Mutating a minibinder against threonine–tRNA ligase

The target comes from a gammaproteobacterial threonine–tRNA ligase: MPIVTLPDGSQRSFDEPLSIMQLAESIGTGLAKACVAGRIDGELVDAADIIDHDAEVAIITARDPEGWTSFVTPAPT

The starting binder has 80 residues: PPPGYSYREGLIVNSKGVEYRFRLEVTRGYSYIRLQSSKEPEPYEMRFEFARPIESEARRRRMLERLLRIAERLPNVLAQ

Predicted starting complex, target first:
């Protein structure tokens, strides 16, 4: 029964292991449509990868420039 | 390629038939995706920092395969 901790600190529990995509679907259809990847305890995974333990999980979307920008190494300029 | 650096390039076509030229890169510390289409003026880019360095070539190659799966989904998501 994985307990997933989201970036805002909220938690969700699930009866069975689930994919990053299934987590996104449980949060909302719009998020699921935008989901391209995730992080499980900081490790980059694709949308089909399985959450099978209690973990900190982030959903990575294609539409949010912050997700795009926050993964780019900060340049001096 | 520089030491500790792995990459893959190729073409992918989305569900609307748009062709994207992709480049995937993995270093010890980050991974990078670039998608470029002749139909769009700006390339689409994403960069993912690793929580821990990936020291082995075999592990970086496995990360490249993961990046490929992410890159295969991106053009379809962007088309929505």
């Amino acid at each position: 029964m994985p307990i997933v901790t989201l970036p805002d600190g909220s938690q969700r529990s699930f009866d069975e292991p689930l994919s990053i995509m299934q987590l996104a679907e449980s949060i909302g259809t719009g998020l699921a449509k935008a989901c391209v990847a995730g992080r499980i305890d900081g490790e980059l995974v694709d949308a089909a990868d399985i959450i099978d333990h209690d973990a900190e999980v982030a959903i990575i979307t294609a539409r949010d420039p912050e997700g795009w920008t926050s993964f780019v190494t900060p340049a001096p300029t | 390629p520089p030491p500790g650096y792995s990459y893959r390039e190729g073409l992918i076509v989305n569900s609307k038939g748009v062709e994207y030229r992709f480049r995937l890169e993995v270093t010890r510390g980050y991974s990078y995706i670039r998608l470029q289409s002749s139909k769009e003026p700006e390339p689409y880019e994403m960069r993912f920092e690793f929580a821990r360095p990936i020291e082995s070539e075999a592990r970086r190659r496995r990360m490249l395969e993961r990046l490929l799966r992410i890159a295969e989904r991106l053009p379809n998501v962007l088309a929505q």

The binder sets its helix and fourth strand against a nonpolar patch that includes target Val36, Leu44 and Ala62, bordered by the acidic Glu43, Asp46 and Asp49. All complexes here are modeled and all binding outcomes predicted, not measured.

How does the R66K mutant bind compared with the starting design?

Result: It is predicted to bind more tightly, and is carried forward. On the helix, Arg66 forms salt bridges with target Glu43 and Asp49 and contacts Leu44 and Val45. Lysine keeps only the Asp49 bridge, so the contacts do not explain the gain.

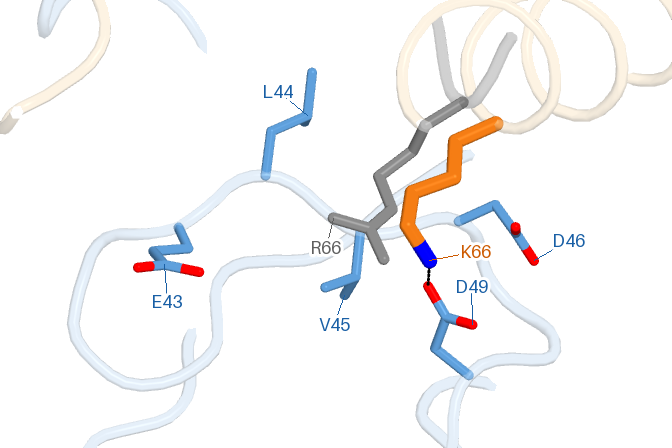
R66K, with the old side chain gray, the new one orange, and target residues including Glu43 and Asp49 blue. In every panel, a dashed line is a polar contact in that particular model; the discussion ignores those that don't recur across predictions.

How does R47W/E49N/L74G/L78W stack up against the best design so far?

Result: Far behind in predicted binding, with no reliable placement. The original fourth-strand residues touch target Phe71, while the helix leucines cover target Val36, Ala62 and Arg63. Glycine may remove packing and loosen the helix, though no mutation is tested alone.

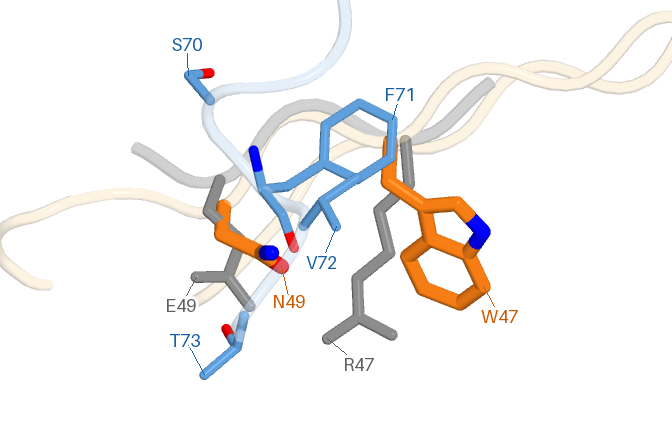
R47W and E49N overlaid on the earlier pose, near target Phe71.

Does F48D/I70E/R73M compromise recognition of the target?

Result: Yes, predicted recognition suffers badly, and the docking becomes uncertain. Strand residue Phe48 and helix residue Ile70 both rest against target Leu44, where burying acids is probably costly. Methionine also cannot replace Arg73's hydrogen bonds to the target backbone at Ala32 and Cys35.

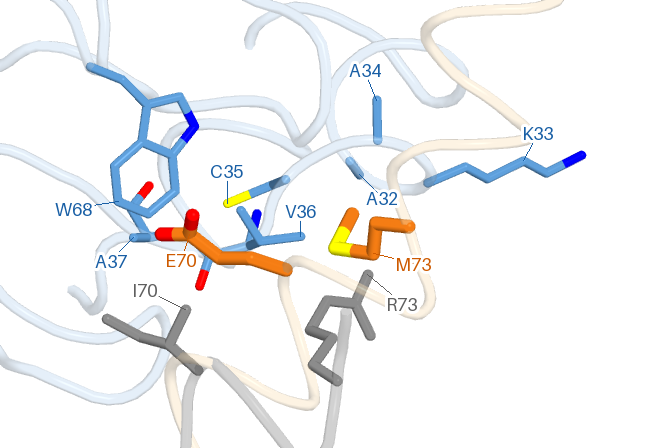
I70E and R73M overlaid on the earlier pose, near target Ala32, Cys35 and Val36.

So if I introduce V18E/P75V, does binding go down?

Result: No, predicted binding goes up, and both mutations stay. Neither position holds a lasting target contact before or after, and binder Leu78 loses its packing against target Ala62. Replacing proline may steady the helix, but Glu18 in the second strand could also contribute.

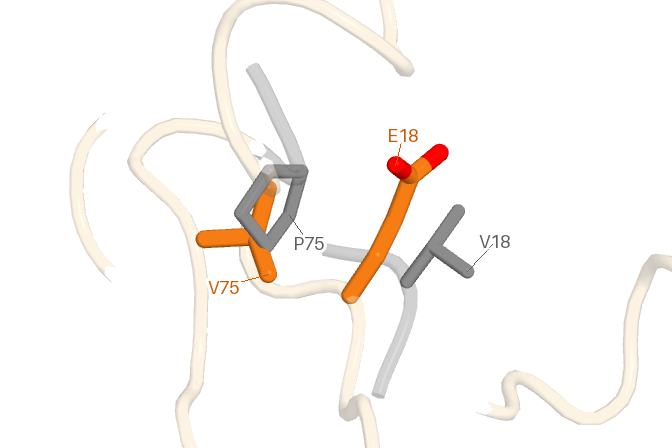
V18E and P75V, with no target residue close enough to draw.

I need to match the best design so far. Does R47K/E49V/R59I/L67Y clear that bar?

Result: No, it is predicted to fall far short. Tyr67 on the helix meets target Leu44 more fully than leucine does, while Lys47 and Val49 only graze the target and Ile59 stays clear. The binder shifts, and its Tyr44 loses hold of target Ala62, perhaps to accommodate the new ring.

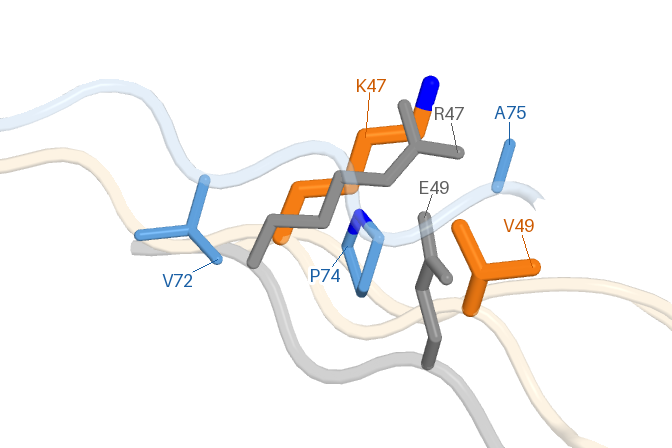
E49V and R47K near target Val72 and Ala75, with the old binder overlaid on the new pose.

What is the call on E49D/F50M/R73K/L78Y: keep, cut or indifferent?

Result: Cut; modeled binding worsens. Binder Asp49 gains a backbone hydrogen bond to target Arg39, and Tyr78 bonds to target Ala62. However, the binder moves, and Lys73 lacks arginine's bonds to the target backbone, a loss that may outweigh those gains.

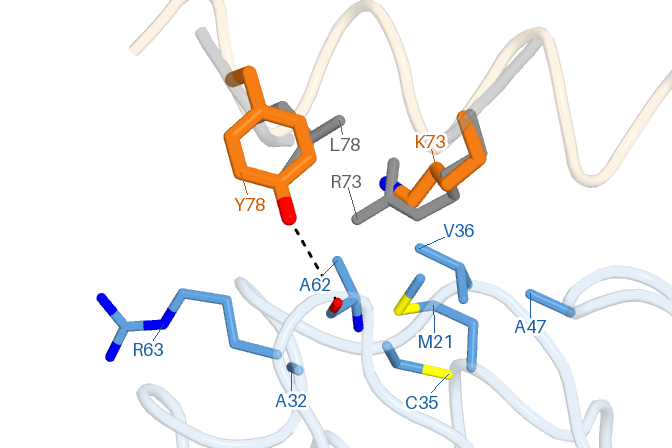
R73K and L78Y near target Ala32, Cys35 and Ala62.

How does G4P/R52S/R59E/V77L bind compared with the best design so far?

Result: It is predicted to bind much more weakly. On the helix, Leu77 retains valine's contacts with target Ala34 and Val36, and the other positions make little or no contact. Yet the binder shifts, parting its Tyr44 from target Ala62. Which mutation causes this is unclear.

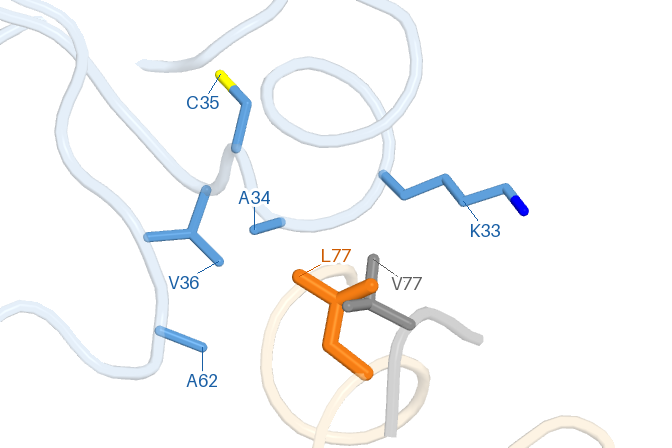
V77L near target Ala34 and Val36.

Where does E49N/F50N/R52K/M63H stand against the best design so far?

Result: Roughly level in predicted binding, so it is not adopted. His63 on the helix only brushes target Leu44, where methionine packs, while the backbone of Asn49 bonds to target Arg39. Binder Lys66 trades target Asp49 for Glu43 as the pose moves. Gains and losses may cancel.

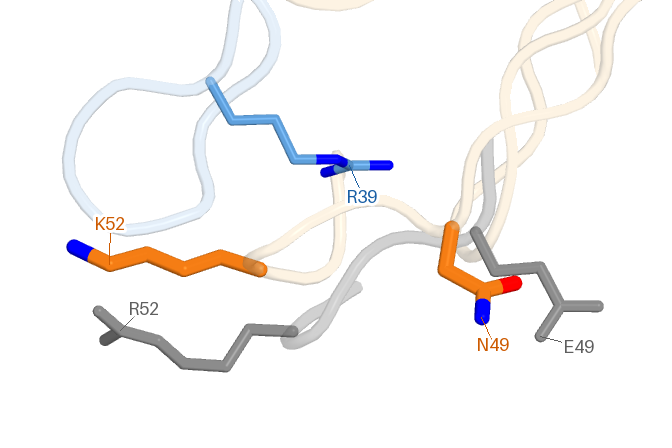
E49N and R52K near target Arg39, with the old binder overlaid on the new pose.

Does S31M/R59I compromise recognition of the target?

Result: Yes, predicted recognition weakens. Met31 in the third strand settles against target Leu44, which serine hardly reaches. Helix position 59 has no stable contact either way, so the contacts leave the decline unexplained.

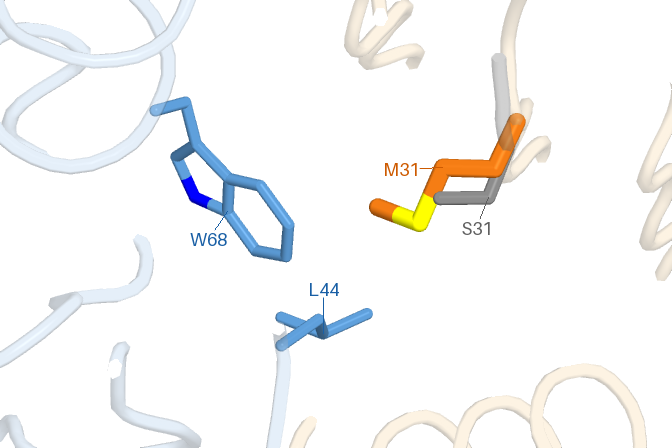
S31M near target Leu44 and Trp68.

If I introduce S15R/S31M/E49G/F50N, does binding drop?

Result: No, it is predicted to rise, and this set is carried forward. Met31 again meets target Leu44, Gly49's backbone bonds to target Arg39, and loop positions 15 and 50 stay off the interface. The binder shifts away from target Trp68, and its Arg59 pairs with target Glu43. This hints that the trouble with S31M/R59I lies in losing arginine.

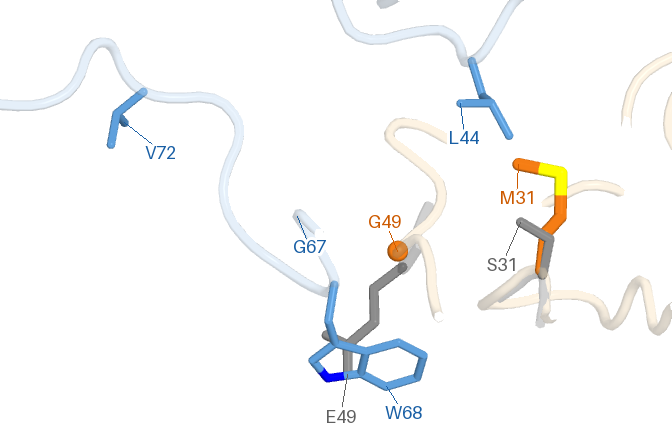
E49G and S31M near target Leu44 and Trp68.

Is R47M/F48Y/Q80F at least as good as the best design so far?

Result: No, its computed binding falls far short. Tyr48 hydrogen-bonds to target Arg39 but gives up phenylalanine's contact with target Ile60, and terminal Phe80 loses glutamine's bond to the backbone of target Lys33. Binder Arg59 and Arg73 also lose polar contacts, so the new bond seems a poor trade.

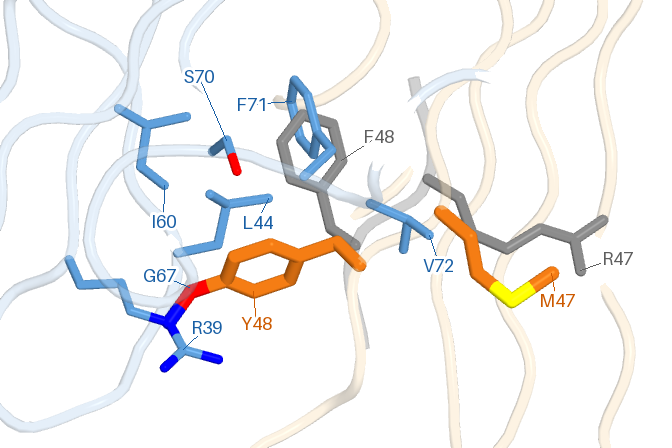
F48Y and R47M near target Arg39, Leu44 and Ile60.

Keep, cut or indifferent on P1D/P3S/S38P?

Result: Keep; predicted binding improves, making this the best design so far. These loop positions have no persistent target contact before or after. An effect on the binder's own fold is possible, but the interface offers no explanation.

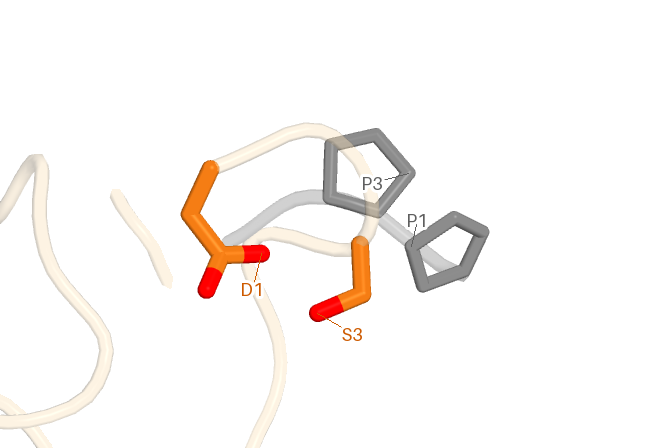
P1D and P3S, with the old binder overlaid on the new pose and no target residue nearby.

How does M46K/V77Y bind compared with the best design so far?

Result: It is expected to bind more weakly. Strand position 46 moves from target Pro65 to Gly67 and Trp68. Tyr77 bonds to target Arg63 but leaves Val36, and the shifted binder loses Tyr44's grip on target Ala62. Tyrosine may be too bulky for valine's place.

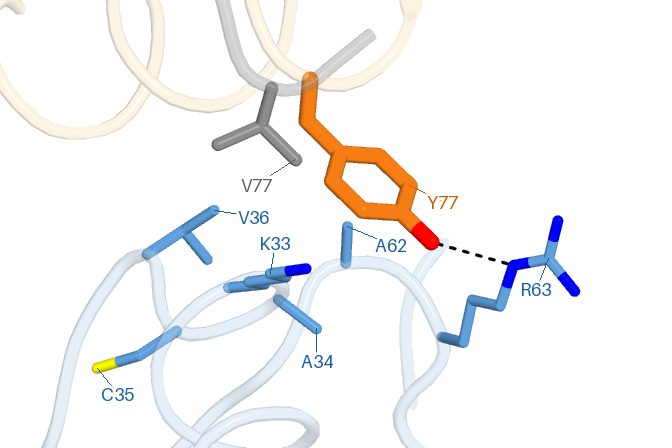
V77Y near target Ala34, Val36 and Arg63.

How does Y44M/F48W/I70N/Q80Y stack up against the best design so far?

Result: Far behind in the prediction, with no dependable bound arrangement. Ile70 sits against target Val36, Ala37 and Leu44, a surface that probably suits asparagine poorly. The residues holding target Ala62, Ile60 and Lys33 change too, so the cause cannot be isolated.

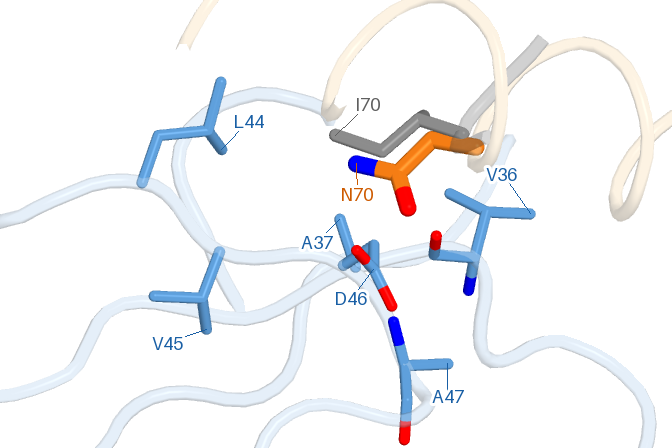
I70N overlaid on the earlier pose, near target Val36, Ala37 and Leu44.

Does Y44I/G49Y/R73I/V77D compromise recognition?

Result: Yes, severely, according to the prediction. Tyr49 preserves the backbone bond to target Arg39, but Ile44 loses target Ala62, and Ile73 touches target Val36 without arginine's hydrogen bonds. Asp77 only skims the nonpolar surface that valine covers. These losses plausibly add up.

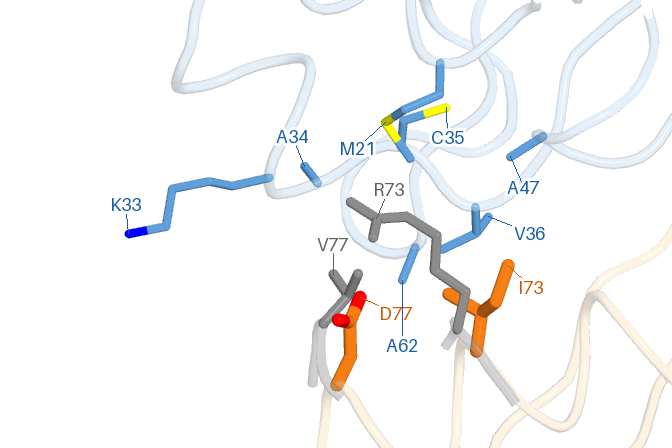
R73I and V77D near target Ala34, Cys35 and Val36.

So if I introduce L67R/I70V/L74R/L78F, does binding go down?

Result: Yes, predicted binding drops sharply, and no convincing complex forms. All these mutations lie on the helix. Valine shortens Ile70, and arginine brings charge where Leu74 meets target Val36 and Ala62; either could spoil the nonpolar fit.

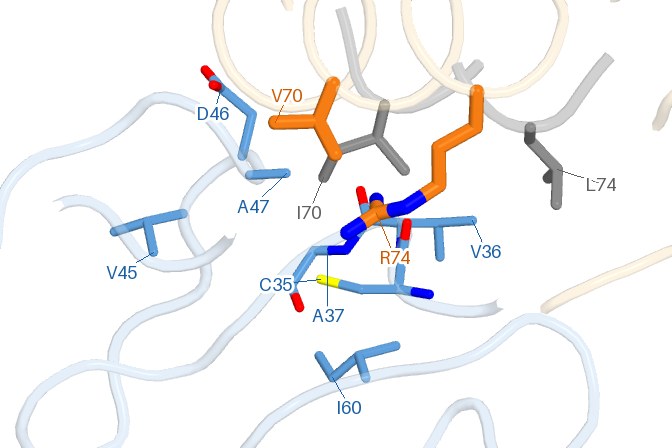
L74R and I70V overlaid on the earlier pose, near target Val36, Ala37 and Ile60.

The best design overall carries P1D, P3S, S15R, V18E, S31M, S38P, E49G, F50N, R66K and P75V. It is predicted to bind far better than the start, with a confidently modeled interface.

Its sequence is: DPSGYSYREGLIVNRKGEEYRFRLEVTRGYMYIRLQSPKEPEPYEMRFGNARPIESEARRRRMLEKLLRIAERLVNVLAQ

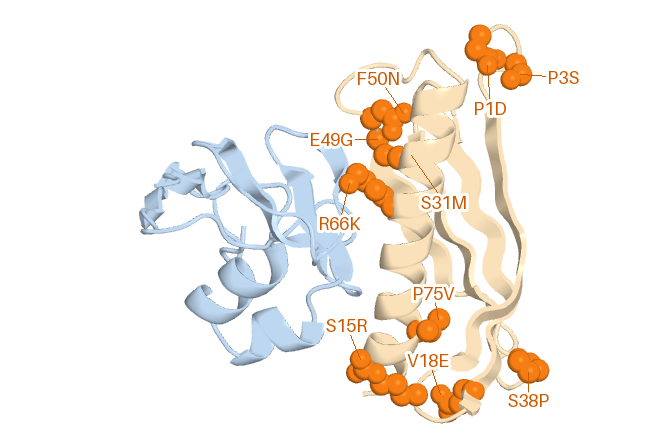
The final complex, with the target pale blue, the binder pale orange and mutated side chains as orange spheres.

The predictions favor nonpolar side chains over the target's central patch: binder Phe48 on Leu44 and Ile60, with Met31 alongside, and binder Ile70, Leu74 and Val77 around target Val36. They also favor hydrogen bonds to the target backbone, from binder Tyr44 to Ala62, Arg73 to Ala32 and Cys35, and Gln80 to Lys33. Basic binder residues Arg59, Lys66 and Arg69 meet target Glu43, Asp49 and Asp46, respectively. Binder position 49 reaches target Arg39 through its backbone, a bond that several side chains permit but that does not ensure a gain.

Only the preference for lysine at 66 rests on a lone mutation. The combined mutants suggest avoiding charged or polar replacements at binder positions 48, 70, 74 and 77, glycine at 74, extra bulk at 77, and changes that cost Tyr44 or Arg73 their hold on the target backbone.